Biochemist: What are the starting sequences, and how does the binder sit?

Structural biologist: The target is a rhodanese domain-containing protein from Gammaproteobacteria, possibly just one domain of it: MSLRTLPEIVAETKAGLHCLTPEAAREMLADEPNALVIDVREPGEVGEKRATGTINLPRGILEMKIPEYTTDPDTPIFLHCATGGRAALAAEALERMGFTRVSVIDCSCDEVMQALGAA

The binder is a nanobody: QVQLVESGGGLVQTGGSLRLSCAASGRISDGLVIGWFRQAPGKEREFVSSINWGLGITFYANSVKGRFTISRDNAKNTVYLQMNSLKAEDTAVYYCAAITIGLVGLTNAEDVDYWGQGTQVTVSS

Numbering is sequential along each chain, not by an antibody scheme. The structures are computed, and every verdict on binding is a prediction from the modeled interface rather than a measurement.

In CDR1, D30 forms a salt bridge with target R50. In CDR2, G54 hydrogen-bonds through its backbone to target T52, I57 rests against target L29, and F59 covers target A30, E32 and P33. CDR3 follows the target's P33–A35 loop, with V104 and G105 making backbone hydrogen bonds and L103 and T107 adding side-chain contact.

Biochemist: What does I57V+G102E+V104I do?

Structural biologist: Predicted affinity is much lower, and the mutant has no reliable placement. Valine shortens the side chain touching target L29, while isoleucine enlarges the one against target A35. Glutamate puts a charge in CDR3 near the target's hydrophobic L36, V37 and I55. Any of these could be responsible.

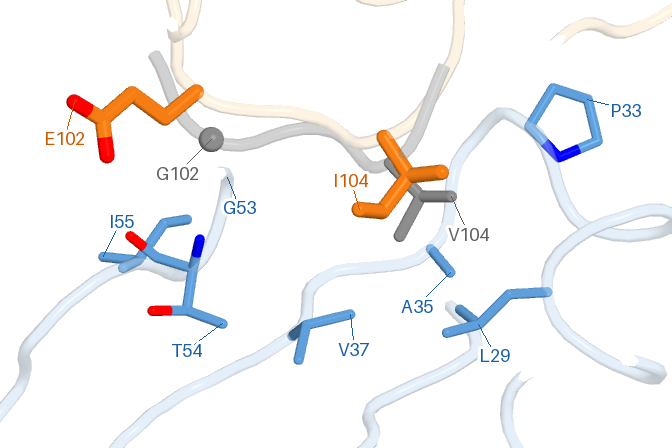
V104I and G102E near target A35, V37 and I55, with old side chains gray, new ones orange and target residues blue. These views use one predicted model apiece and draw its polar contacts as dashes; a bond that most other predictions lack is treated as absent in the text.

Biochemist: And G31D+N52E+L103Y?

Structural biologist: That is predicted to be severely damaging, leaving no trustworthy pose. Binder G31 and N52 only graze target T52 and G53, and acids there might lose water without gaining a partner. Tyrosine may also be too bulky where L103 meets target N34.

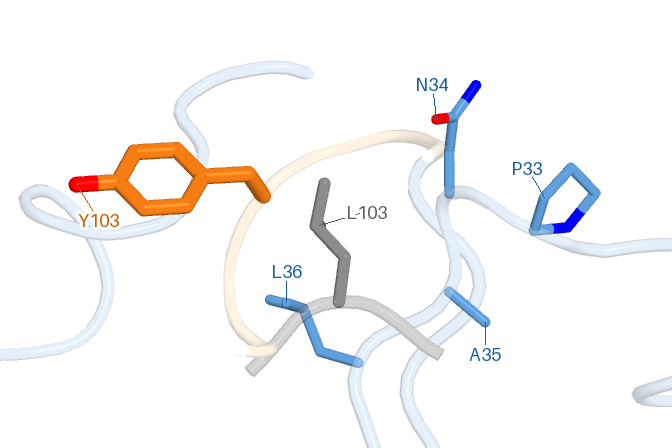
L103Y, overlaid on the parent pose, beside target P33, N34, A35 and L36.

Biochemist: How does G54A+I57D+T107S fare?

Structural biologist: Predicted binding is sharply reduced, and the complex becomes uncertain. Aspartate replaces a hydrophobic partner for target L29 with a charge. Alanine may restrict the backbone that bonds to target T52, and serine trims the residue touching target P33. Their effects can't be separated.

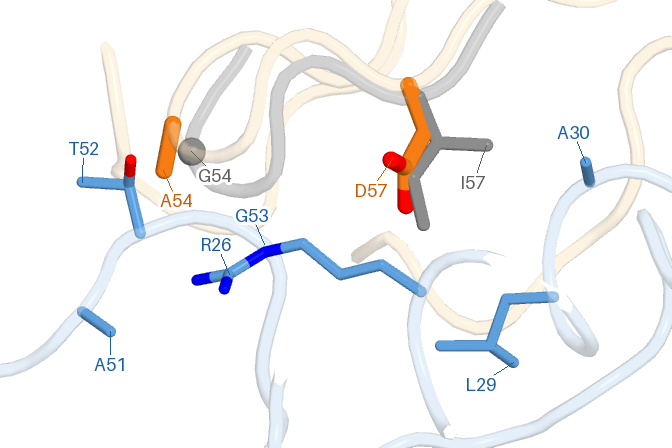
I57D and G54A, overlaid on the parent pose, near target R26, L29 and T52.

Biochemist: What about G102L+G105S?

Structural biologist: The pair is predicted to be strongly deleterious, with no dependable binding mode. Both are CDR3 glycines: G102 skims the target's strands, and G105 bonds to the backbone of target P33. Side chains could crowd this close approach or reshape the loop.

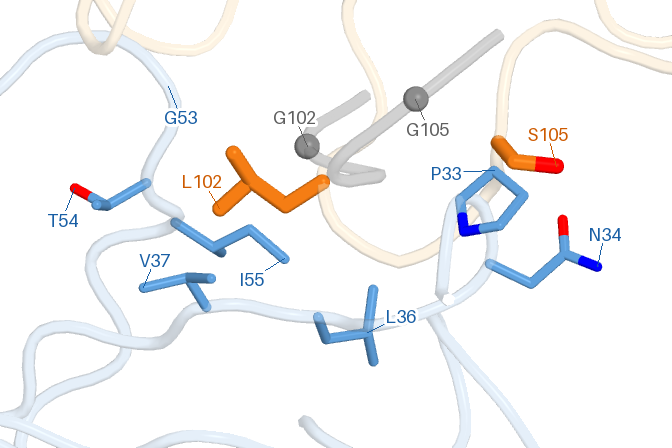
G102L and G105S, overlaid on the parent pose, near target P33, V37 and I55.

Biochemist: What happens with G31T+L55W+I101L?

Structural biologist: Predicted binding is improved, and this becomes the parent sequence. Binder L55 makes only glancing contact, whereas tryptophan settles against target V37, T52, G53 and L116 and hydrogen-bonds to the T52 backbone. Its broad ring and NH suit a hydrophobic patch edged by exposed backbone. Binder T31 now presses on target G53, and L101 in CDR3 on target Y69, where their predecessors hardly reach. Tryptophan gains the most contact, but the credit belongs to the set.

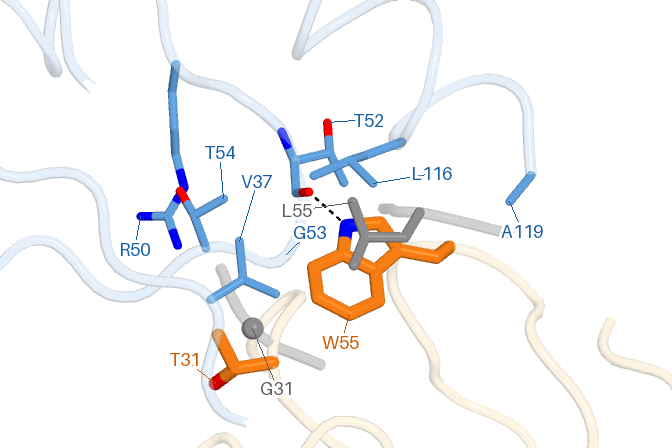
L55W and G31T near target V37, T52, G53 and L116.

Biochemist: From there, F59Y+L103V+G105L?

Structural biologist: Predicted affinity is far lower, and no convincing pose emerges. Tyrosine adds a hydroxyl to the ring covering target A30, E32 and P33. Valine shortens the reach toward target N34 and L36, and leucine adds bulk at the glycine bonded to target P33.

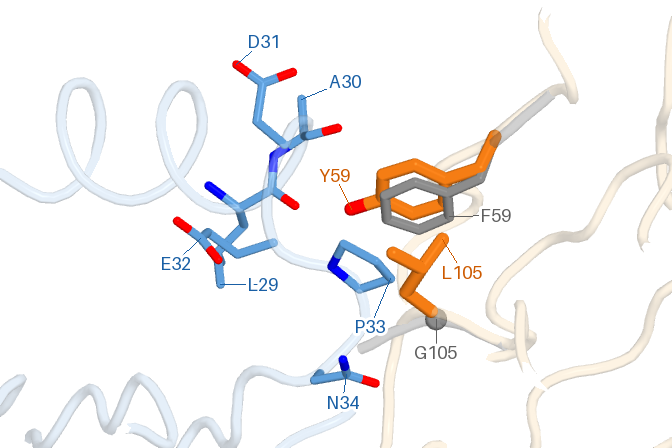
F59Y and G105L, overlaid on the parent pose, near target A30, E32 and P33.

Biochemist: And G56Y+F59W+T107S?

Structural biologist: These are predicted to be very damaging together, and the placement is unreliable. Binder G56, which just brushes target A119, gains a large ring. Tryptophan may outgrow the site F59 occupies, and serine lacks the methyl T107 can offer target P33. No single cause stands out.

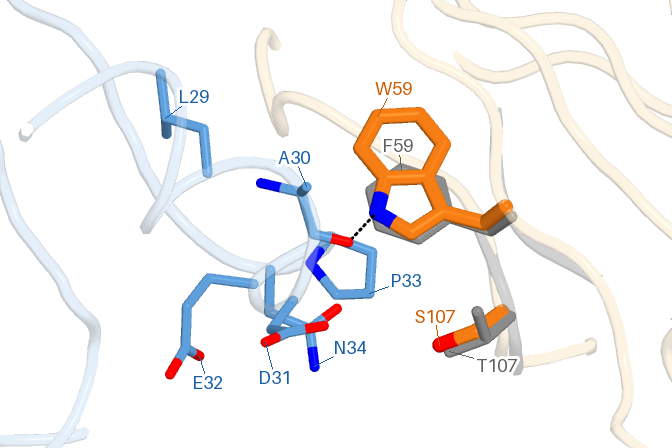
F59W and T107S near target A30, E32 and P33.

Biochemist: What does G105L do alone?

Structural biologist: It is predicted to be highly deleterious, enough by itself to leave the pose in doubt. Glycine's hydrogen bond to target P33 uses only backbone, so leucine probably lacks room or disfavors the required conformation. That also fits the earlier mutant carrying G105S.

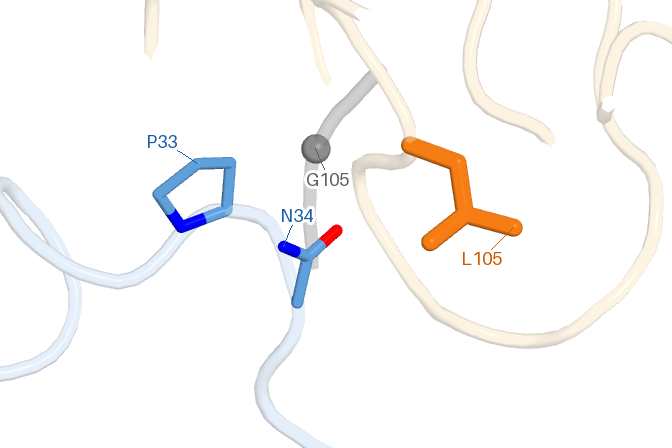
G105L, overlaid on the parent pose, beside target P33 and N34.

Biochemist: How about T31E+G54N?

Structural biologist: Predicted binding is greatly reduced, without a credible complex. Glutamate puts a long, charged side chain where binder T31 fits against target G53. Binder G54 now only skirts target T52 and G117, so if asparagine contributes, it may be by disturbing the loop beside W55.

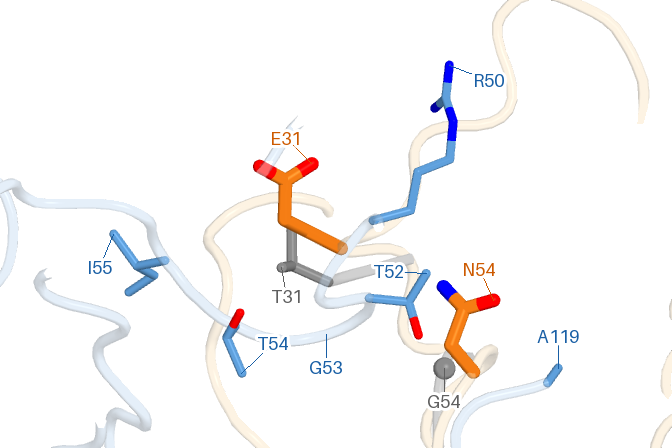
G54N and T31E near target R50, T52 and G53.

Biochemist: What comes of I57N+L103M?

Structural biologist: Predicted affinity is higher, so both enter the parent sequence. Asparagine trades hydrophobic contact with target L29 for hydrogen bonds to target R26 and the L29 backbone. Flexible methionine keeps leucine's contact with target L36 but eases away from N34. Elsewhere, binder W55 gains a hydrogen bond to the target's L116 backbone, and F59 reaches target D31. This mutant alone can't show which mutation helps.

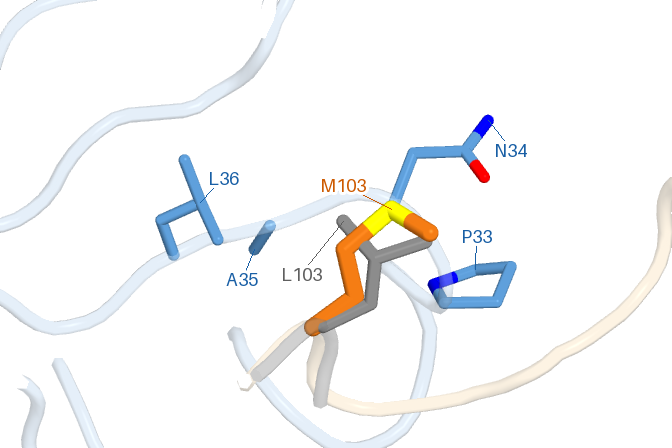
L103M beside target P33, N34, A35 and L36.

Biochemist: And D30Q+N57T+F59W?

Structural biologist: The combination is predicted to be heavily damaging, with no well-defined pose. Glutamine removes the charge paired with target R50, and threonine may not reproduce asparagine's bonds to target R26 and L29. Tryptophan again enlarges the ring facing target A30 through P33.

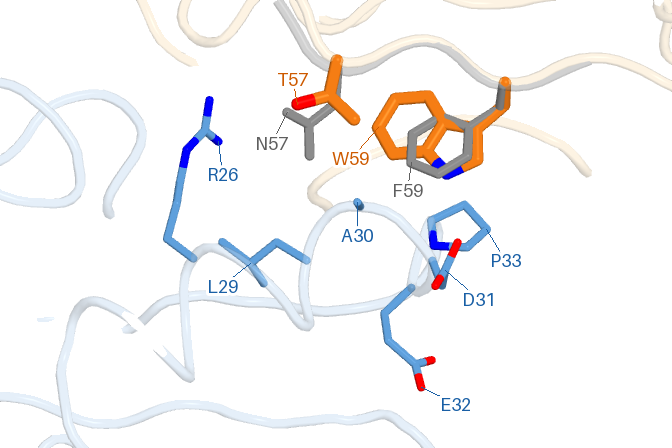
F59W and N57T, overlaid on the parent pose, near target R26, L29 and P33.

Biochemist: What about D30S by itself?

Structural biologist: Predicted affinity is drastically lower, and the nanobody can't be placed reliably. Aspartate pairs with target R50, touches T52 and hydrogen-bonds to the G53 backbone. Serine is shorter and neutral, so losing the salt bridge is a likely cause, consistent with the glutamine mutant.

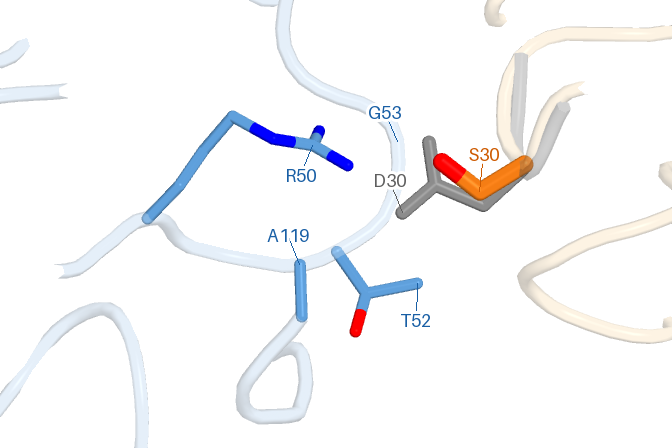
D30S, overlaid on the parent pose, near target R50, T52 and G53.

Biochemist: And T31S?

Structural biologist: It is predicted to be strongly deleterious, and the pose becomes doubtful. Serine keeps the hydroxyl but drops a methyl that may help threonine nestle against target G53. Yet the starting design docks with glycine here, so the contacts don't explain a drop this large.

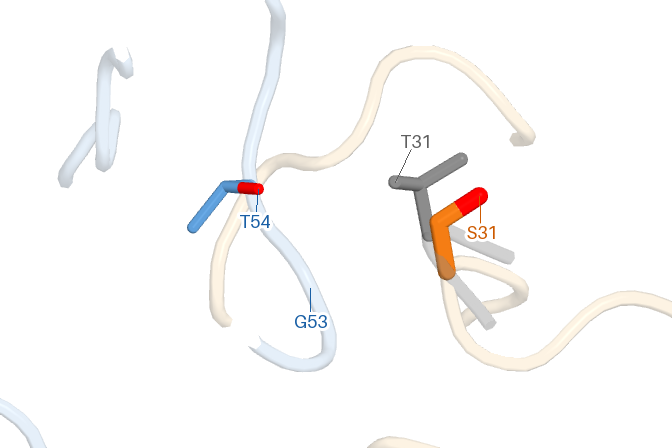
T31S beside target G53 and T54.

Biochemist: What does the reversion N57I do?

Structural biologist: Predicted binding is greatly improved, and isoleucine returns to the parent sequence. It gives up asparagine's hydrogen bonds and lies against target R26 and L29. Covering this helix surface is apparently worth more than polar bonds that compete with water. The mutant also differs from the parent sequence before I57N+L103M only by L103M, so methionine is what carries that earlier gain.

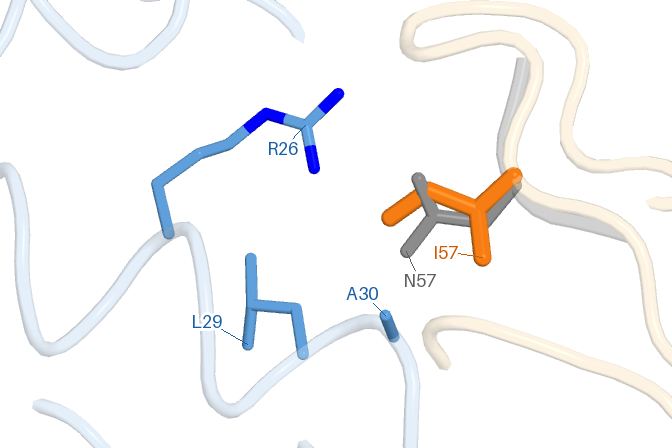
N57I beside target R26, L29 and A30.

Biochemist: How does D30I+W55D+L101F fare?

Structural biologist: Predicted binding is severely reduced, with no plausible placement. Isoleucine can't form the salt bridge to target R50. Aspartate replaces the ring covering target L29, V37 and L116 with a small, charged group. Phenylalanine might crowd target Y69, but the other changes obscure its effect.

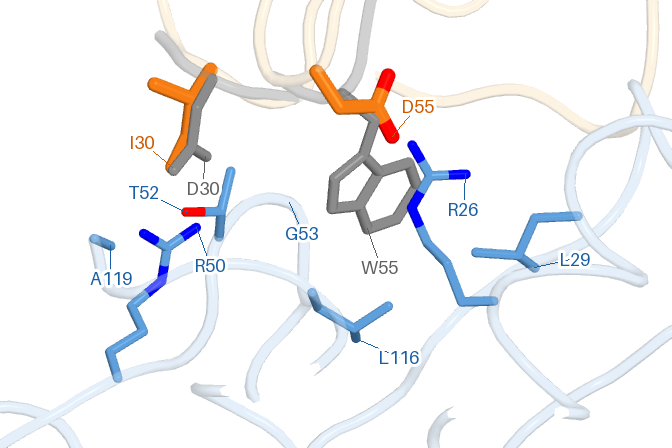
W55D and D30I, overlaid on the parent pose, near target R50, T52 and L116.

Biochemist: And F59L+G102N?

Structural biologist: Predicted affinity is much lower, and the arrangement is uncertain. Leucine lacks the flat face F59 spreads over target A30 through P33. Asparagine introduces a polar side chain close to target A35, L36 and I55. Either could account for it.

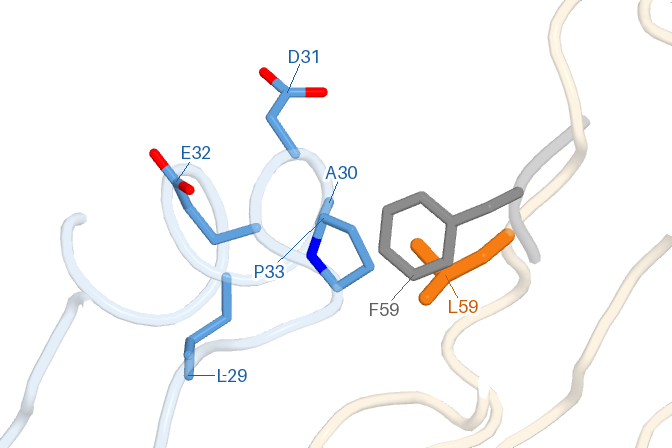
F59L beside target A30, D31, E32 and P33.

Biochemist: Which design comes out best overall?

Structural biologist: The one carrying G31T+L55W+I101L+L103M, with a confidently modeled interface and predicted binding far better than at the start: QVQLVESGGGLVQTGGSLRLSCAASGRISDTLVIGWFRQAPGKEREFVSSINWGWGITFYANSVKGRFTISRDNAKNTVYLQMNSLKAEDTAVYYCAAITLGMVGLTNAEDVDYWGQGTQVTVSS

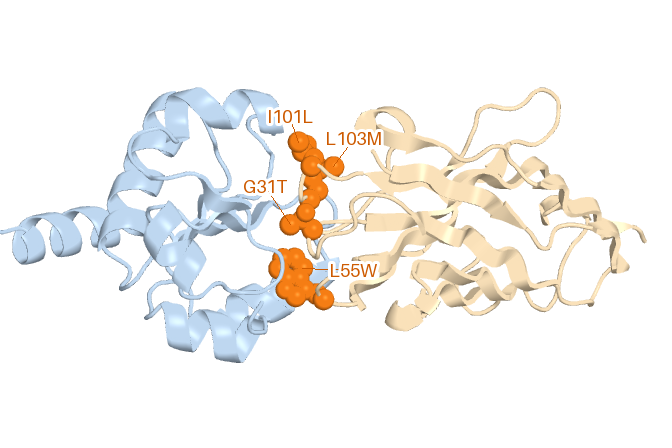
The final complex, with the target pale blue, the binder pale orange and side chains that differ from the start as orange spheres.

Biochemist: So what does this target want from a binder?

Structural biologist: The predictions favor hydrophobic coverage, anchored by a salt bridge and backbone hydrogen bonds. In CDR1, that means aspartate at 30 for target R50 and threonine at 31 against target G53. In CDR2, they favor tryptophan at 55 over target L29, V37 and L116, isoleucine at 57 against target R26 and L29, and phenylalanine at 59 over target A30 through P33. In CDR3, L101 meets target Y69 and M103 meets target N34 and L36, while V104, G105 and T107 hold the target's loop around P33.

Single mutations argue against serine at binder 30 or 31, asparagine at 57 and leucine at 105. The predictions also disfavor replacing F59, adding side chains at G54, G56 or G102, and placing acids against the hydrophobic patches, though that evidence comes only from combined mutations.